Engineer: The target is bacterial protein GrpE: MVTAERDKLKDQLLRTLADFDNYRKRSKRDEQDAKHRGREDVLRELLPVFDNLERAATYAKTGADTKAIAEGVVMVLKLFDDTIGRLGGQRLRPVGQPFDPNVHEAIQQVESAEHAAGIVAIELVPGYQLGERLLRPAMVAVSKGAPAPAPSSDDDSNAN

The starting minibinder is: MSLADYFRRAIESGDYRSLSRAYYELLQAGIEFSEEDRAVYREARRRYWRERYGDFYDDFLDF

The two are predicted to dock like this:
């Protein structure tokens, strides 16, 4: 009687351990499948962007006028931005905003009458986020403010 | 501690984003960096960008 109950409990434990192991294997497979589907979704969304870029390049090779080529390139850029948006991404809009070292890379300072010191004046390379995750910082030039009037020599302490 | 020593410690810690922030904040405060300090910063920036984003951006990173 005690031996029979022990054997029953042992069988229940072994079954539970097997069920847990099967669940763990399935969970790992599902994660890998989700990663694969995610890559497929991104690539499928990008195909129209690449198709339109190839079309623009064909126009350039056949001697289309410069304005028509430029308009085609601008349209491809808009299509890319729309595609990023559909995938849950966002292009950063740094120009006119305070410099933020968490999402911007400042590589130079420029004088600007349009932007106060510490404000991003130029976007050199666009930055992107996916949800709260930074994919790439925006590469920027930050304003030093308007050009100052030329300093006078009155500040030269050697005159004293 | 010199500015170059501070930058080297930040590079060794692997915290490039904090280095980039500190470099920019000191520039805004009017601090002028020696060429040695700039070279240390540019090398760290180039490594970080190259490792994460490839070498396409090298021409932007020479400043």
């Amino acid at each position: 009687m005690v031996t029979a109950e022990r054997d029953k409990l042992k069988d229940q434990l072994l079954r539970t351990l097997a069920d847990f192991d099967n669940y763990r294997k399935r969970s790992k497979r599902d994660e890998q499948d989700a990663k694969h589907r995610g890559r497929e979704d991104v690539l499928r969304e990008l195909l129209p962007v690449f198709d339109n870029l190839e079309r623009a390049a064909t126009y350039a090779k056949t001697g289309a006028d410069t304005k028509a080529i430029a308009e085609g390139v601008v349209m491809v850029l808009k299509l890319f931005d729309d595609t990023i948006g559909r995938l849950g991404g966002q292009r950063l809009r740094p120009v006119g905003q305070p410099f933020d070292p968490n999402v911007h890379e400042a590589i130079q300072q420029v004088e600007s009458a349009e932007h106060a010191a510490g404000i991003v004046a130029i976007e050199l390379v666009p930055g992107y986020q996916l949800g709260e995750r930074l994919l790439r910082p925006a590469m920027v030039a930050v304003s030093k403010g308007a050009p100052a009037p030329a300093p006078s020599s009155d500040d030269d302490s050697n005159a004293n | 501690m010199s500015l170059a020593d501070y930058f080297r410690r930040a590079i060794e810690s692997g915290d490039y984003r904090s280095l980039s922030r500190a470099y920019y904040e000191l520039l805004q405060a009017g601090i002028e960096f020696s060429e040695e300090d700039r070279a240390v910063y540019r090398e760290a920036r180039r490594r970080y960008w190259r490792e994460r984003y490839g070498d396409f951006y090298d021409d932007f990173l020479d400043f």

Analyst: Every structure and outcome here is a computed prediction, not a laboratory measurement.

Engineer: How does the mutant with Y41L in helix 3 and F60Y in the tail loop fare?

Analyst: It ranks about the same, so the starting design remains the incumbent. Leucine loses Y41's hydrogen bond to target E105, while binder R45 gains a salt bridge there and a hydrogen bond to target A106's backbone. Y60 adds target L124 to its contacts with V125 and M139. Gains and losses may cancel.

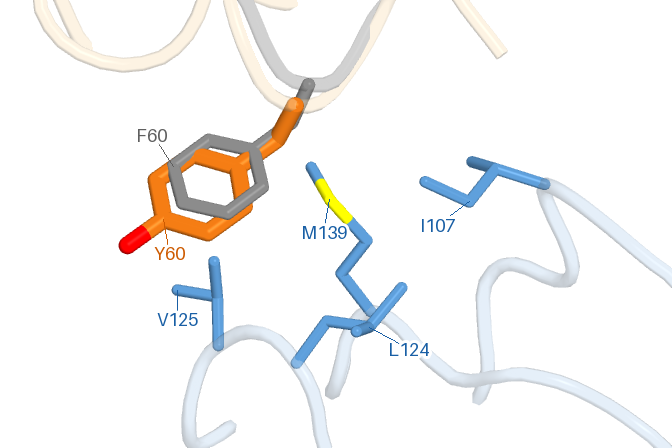
F60Y near target L124, V125 and M139, with the old side chain gray, the new one orange and target residues blue. Dashes in these pictures mark polar contacts in a single prediction; some don't hold up in repeat predictions, and the text doesn't count them.

Engineer: What about F60Y with W49R in helix 3?

Analyst: That ranks far worse, with no reliable placement on the target. W49 lay against target E105, R136, P137 and M139. Arginine lacks its broad ring and brings positive charge near R136, which could explain the drop.

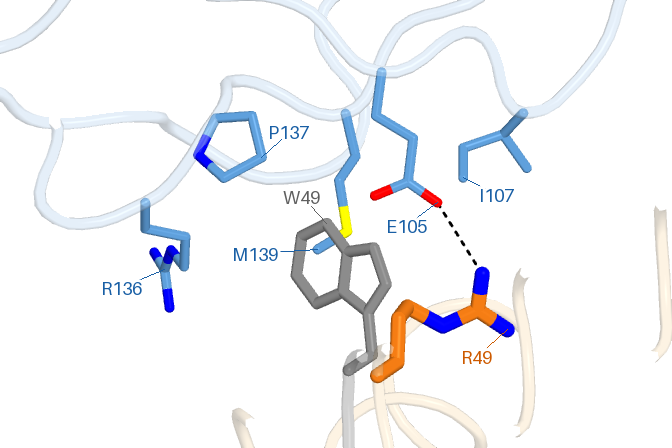
W49R beside target E105, R136, P137 and M139.

Engineer: And R17Y in helix 2 with R45E in helix 3?

Analyst: Worse, and the binding mode is uncertain. R17 made a salt bridge with target E105 and hydrogen bonds to the P101 and H104 backbone; R45 rested on E105 and I107. Removing two positive charges and adding a negative one probably suits that acidic spot poorly.

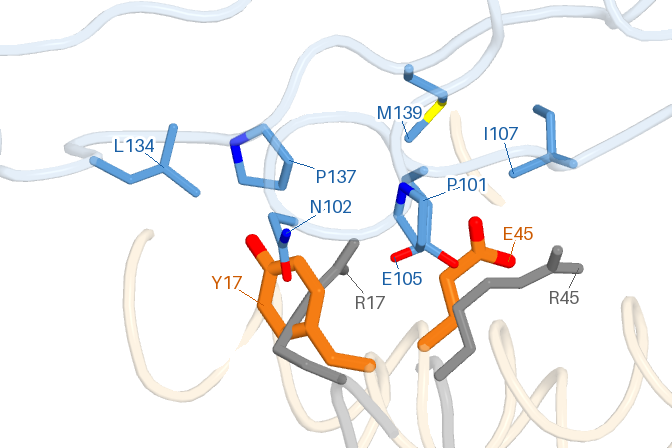
R17Y and R45E, overlaid on the earlier pose, near target P101, E105 and I107.

Engineer: Suppose W49K comes with Y57E in the tail.

Analyst: The ranking is far worse, without a trustworthy pose. Besides W49's ring, this removes a tyrosine that touched target V125 and hydrogen-bonded to R136. Flexible, charged side chains likely cover this partly nonpolar surface badly.

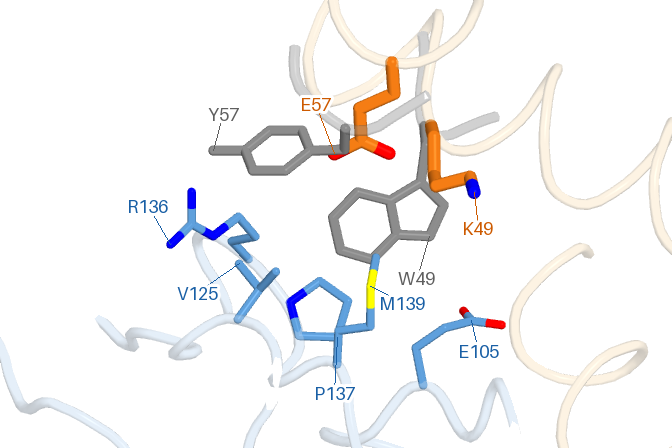
W49K and Y57E, laid onto the earlier pose, near target V125, R136 and M139.

Engineer: How do R17L and W49R do together?

Analyst: They rank far worse, and no dependable complex emerges. Leucine cannot make R17's polar bonds, and the tryptophan ring is gone again. Either loss could contribute.

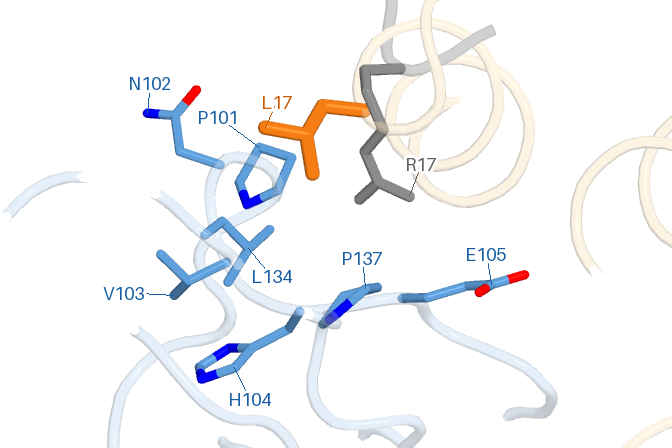
R17L near target P101, H104 and E105.

Engineer: What happens with R45Q and, at the tail's tip, F63Y?

Analyst: This mutant ranks worse, its position unresolved. Both original residues touched target I107. Glutamine is shorter than arginine and uncharged, while tyrosine adds a hydroxyl beside a nonpolar side chain; their effects can't be separated.

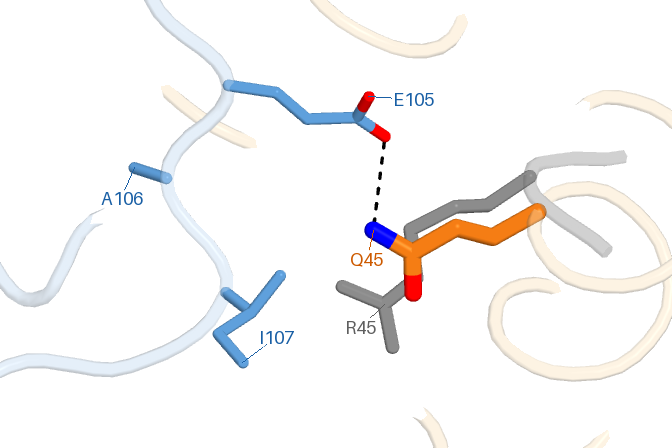
R45Q beside target E105, A106 and I107.

Engineer: Take Y24K in helix 2 and L61F in the tail.

Analyst: Far worse, with no convincing pose. Y24 sat against target F99 and A106, a hydrophobic patch that presumably disfavors lysine. L61 touched target M139, where phenylalanine's bulk may also matter.

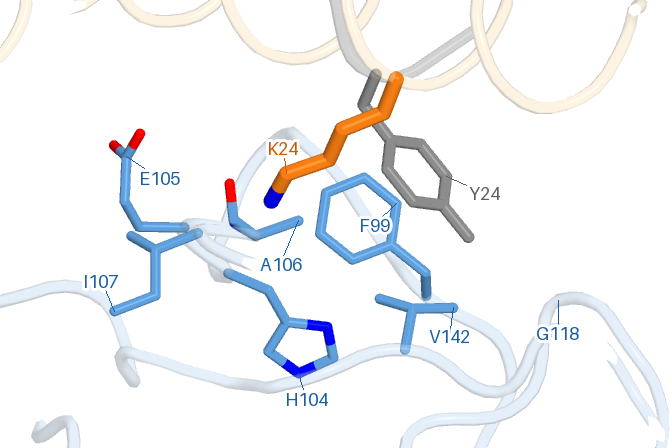
Y24K, superimposed on the earlier pose, near target F99 and A106.

Engineer: And Y24W with L27I, both in helix 2?

Analyst: The pair ranks better and becomes the incumbent. W24 keeps target F99 and A106 and reaches Q109, which I27 only grazes, as leucine did. Binder W49 and R45 gain hydrogen bonds to target E105 and the A106 backbone respectively, while S20 loses its bond to E105. The larger ring plausibly fills the patch more fully.

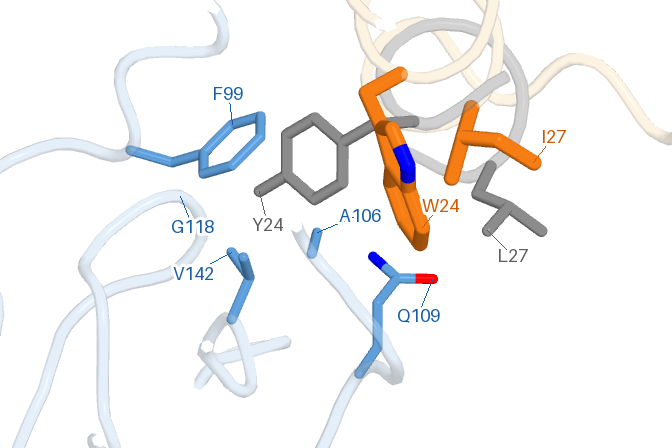
Y24W and L27I near target F99, A106 and Q109.

Engineer: On that background, what do Y16L and R21H do in helix 2?

Analyst: They rank worse. Y16 pressed against target E105 and hydrogen-bonded to it; leucine makes no lasting contact. H21 keeps target P101 but loses arginine's bond to N102. Binder S20 regains its bond to E105 as W49 loses its own. The net loss of polar contacts may be the cost.

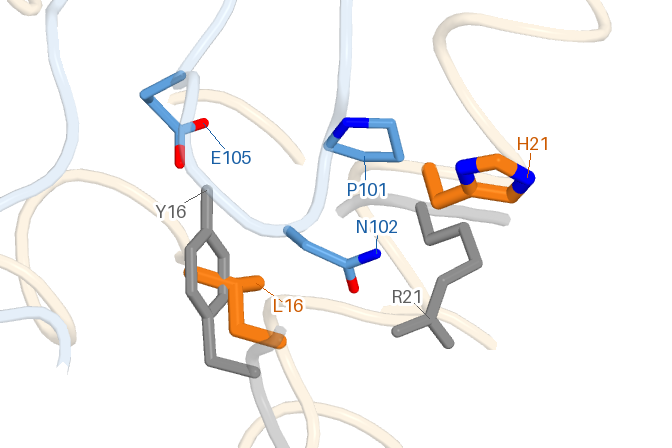
Y16L and R21H near target P101, N102 and E105.

Engineer: How about S20R in helix 2 with F60Y?

Analyst: Better, and both carry forward. Serine hardly reached target E105; arginine forms a salt bridge with it and hydrogen-bonds to target P101's backbone, taking over as binder R17 loses such bonds. Y60 keeps target V125 and M139 but loses L124. R20 seems the likelier contributor, though neither substitution appears alone.

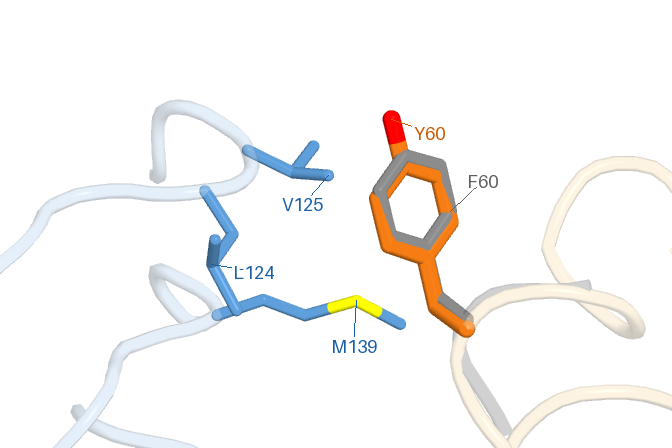
F60Y beside target L124, V125 and M139.

Engineer: What comes of Q28M in helix 2 and Y53F in helix 3?

Analyst: This ranks better and takes over as incumbent. Glutamine only brushed target F99 and G118, whereas methionine settles against both and V142, probably extending the hydrophobic contact beside binder W24. F53 keeps target R136 and P137 but gives up L135, including a backbone hydrogen bond. Binder Y48 also gains contact with P137.

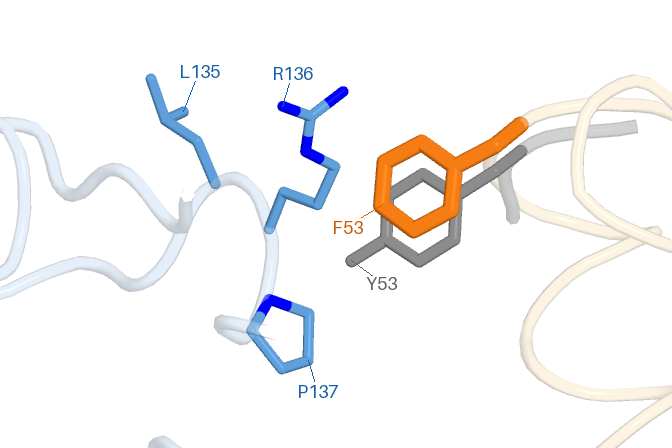
Y53F near target L135, R136 and P137.

Engineer: What if W24Y restores the tyrosine, together with F63Y?

Analyst: The result ranks far worse. Y24 keeps only target F99, losing A106 and Q109, and binder M28 loses F99 and V142. Y63 retains target I107 and adds Q108. The smaller ring at 24 seems to loosen its neighbor's packing too.

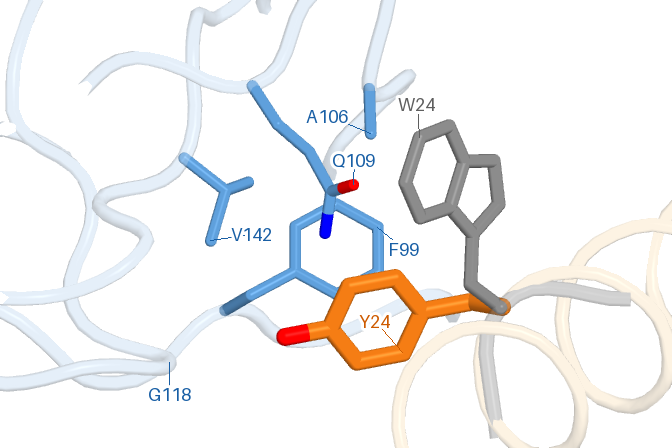
W24Y near target F99, A106, Q109 and V142.

Engineer: And W49M with Y57D?

Analyst: These rank far worse, leaving the pose undetermined. Both rings lay against target R136 and M139. Methionine is nonpolar but cannot supply W49's hydrogen bond to target E105, and aspartate is probably too short and polar to replace tyrosine.

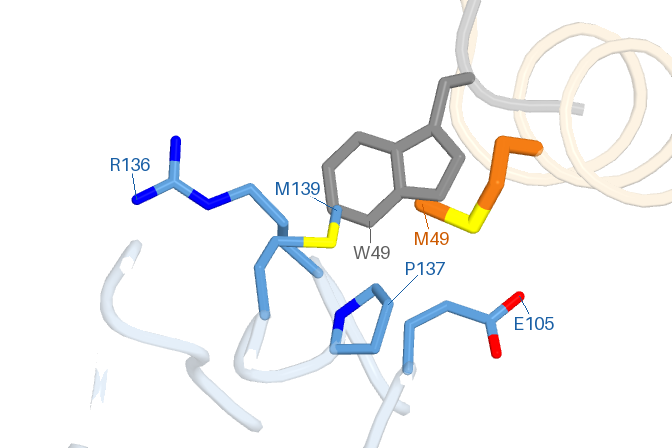
W49M beside target E105, R136, P137 and M139.

Engineer: Does W49M fare differently with F63Y?

Analyst: It again ranks far worse, with no credible placement. Binder Y57 is intact here, which suggests that methionine cannot stand in for W49, although F63Y beside target I107 may share the cost.

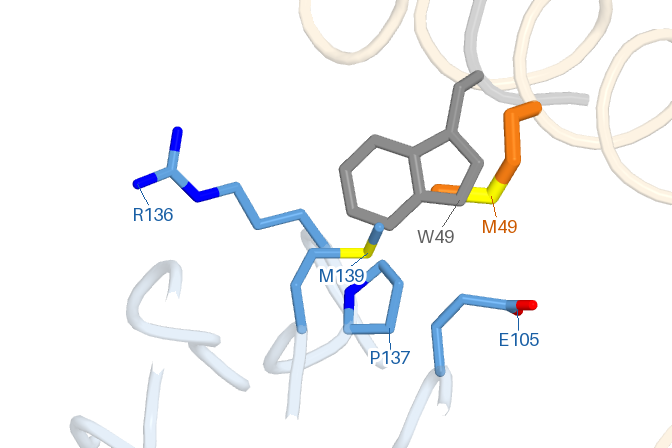
W49M among target E105, R136, P137 and M139.

Engineer: What about R21Q with W24Y?

Analyst: Far worse than the incumbent. Q21 touches target P101, as arginine did. Y24 again loses target A106 and Q109, and binder M28 slips from F99 and V142, now touching A117. The repeated pattern points toward tryptophan supporting this patch.

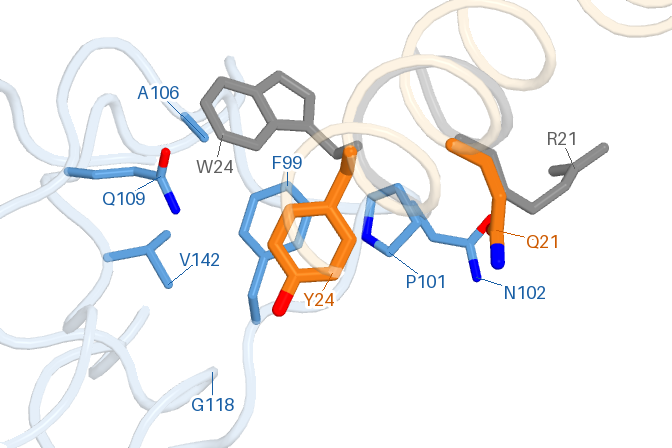
R21Q and W24Y near target F99, P101, A106 and Q109.

Engineer: How does R17S with R21Y compare?

Analyst: It ranks far worse. R17 only skimmed target N102 and L134, and serine has no stable contact. Y21 still meets target P101, and binder R20 gains a bond to target N102's backbone. The contacts don't explain so large a drop.

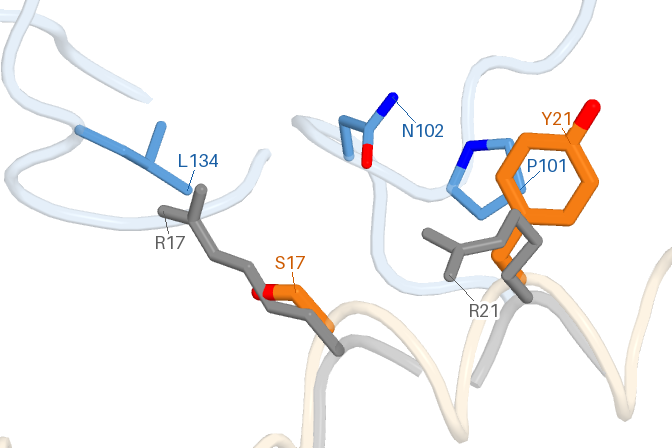
R17S and R21Y near target P101, N102 and L134.

Engineer: And W24Y with W49F?

Analyst: That mutant ranks far worse and has no clear pose. Both rings shrink, one over target F99 and A106, the other over P137 and M139, and phenylalanine cannot hydrogen-bond to target E105. Aromatic character alone appears insufficient for this pair.

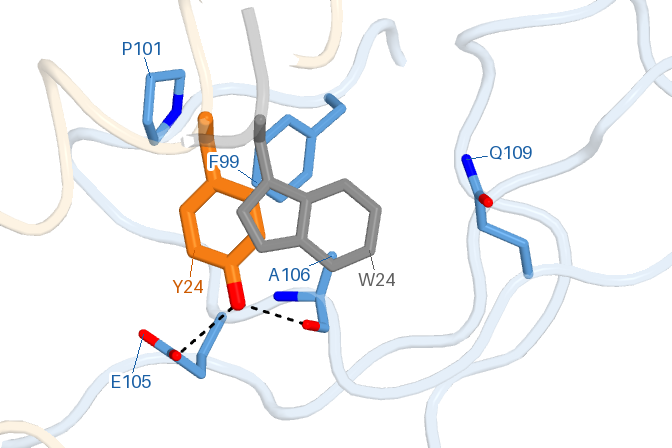
W24Y near target F99, A106 and Q109.

Engineer: What do R21L and R45M give?

Analyst: A far worse ranking and an unreliable pose. R21 touched target P101; R45 lay on E105 and I107 and hydrogen-bonded to A106's backbone. Nonpolar replacements forfeit that bond and two positive charges near E105, which may account for it.

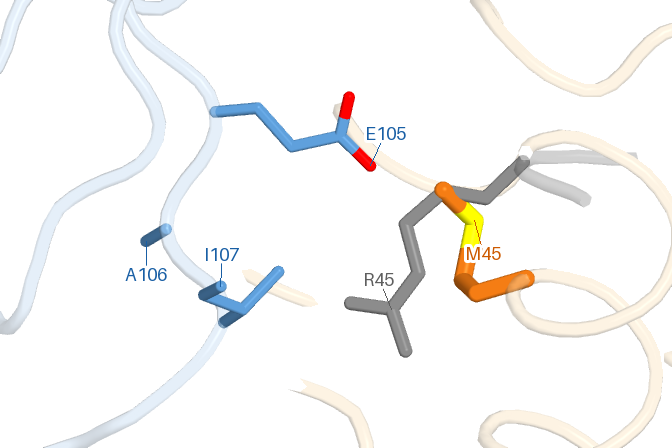
R45M beside target E105, A106 and I107.

Engineer: Which design ranks best overall?

Analyst: The one carrying S20R, Y24W, L27I, Q28M, Y53F and F60Y. It ranks far better than the start, with a confidently predicted interface: MSLADYFRRAIESGDYRSLRRAYWELIMAGIEFSEEDRAVYREARRRYWRERFGDFYDDYLDF

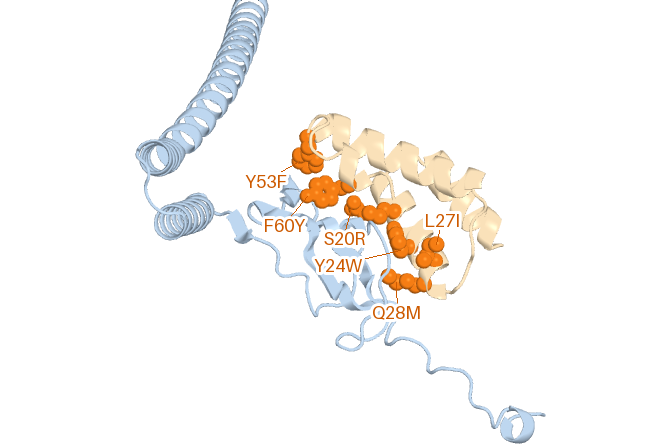
The final complex, with the target pale blue, the binder pale orange and side chains that differ from the start as orange spheres.

Engineer: What does this target want from a binder?

Analyst: The predictions favor polar partners around target E105: binder R20 for the salt bridge, Y16 and W49 for hydrogen bonds, and R45 alongside, bonding to A106's backbone. Binder Y41's bond seems more dispensable.

They also favor large nonpolar side chains on two patches. Binder W24 and M28 cover target F99 and its surroundings. Binder W49, F53 and Y57 cover the region of target R136, P137 and M139, flanked by Y60 and L61, with F63 on target I107.

They disfavor shrinking either tryptophan, putting charges at binder 24, 49 or 57, and replacing arginine at 17, 21 or 45. Substitutions always came in pairs, so each single position's role remains an inference.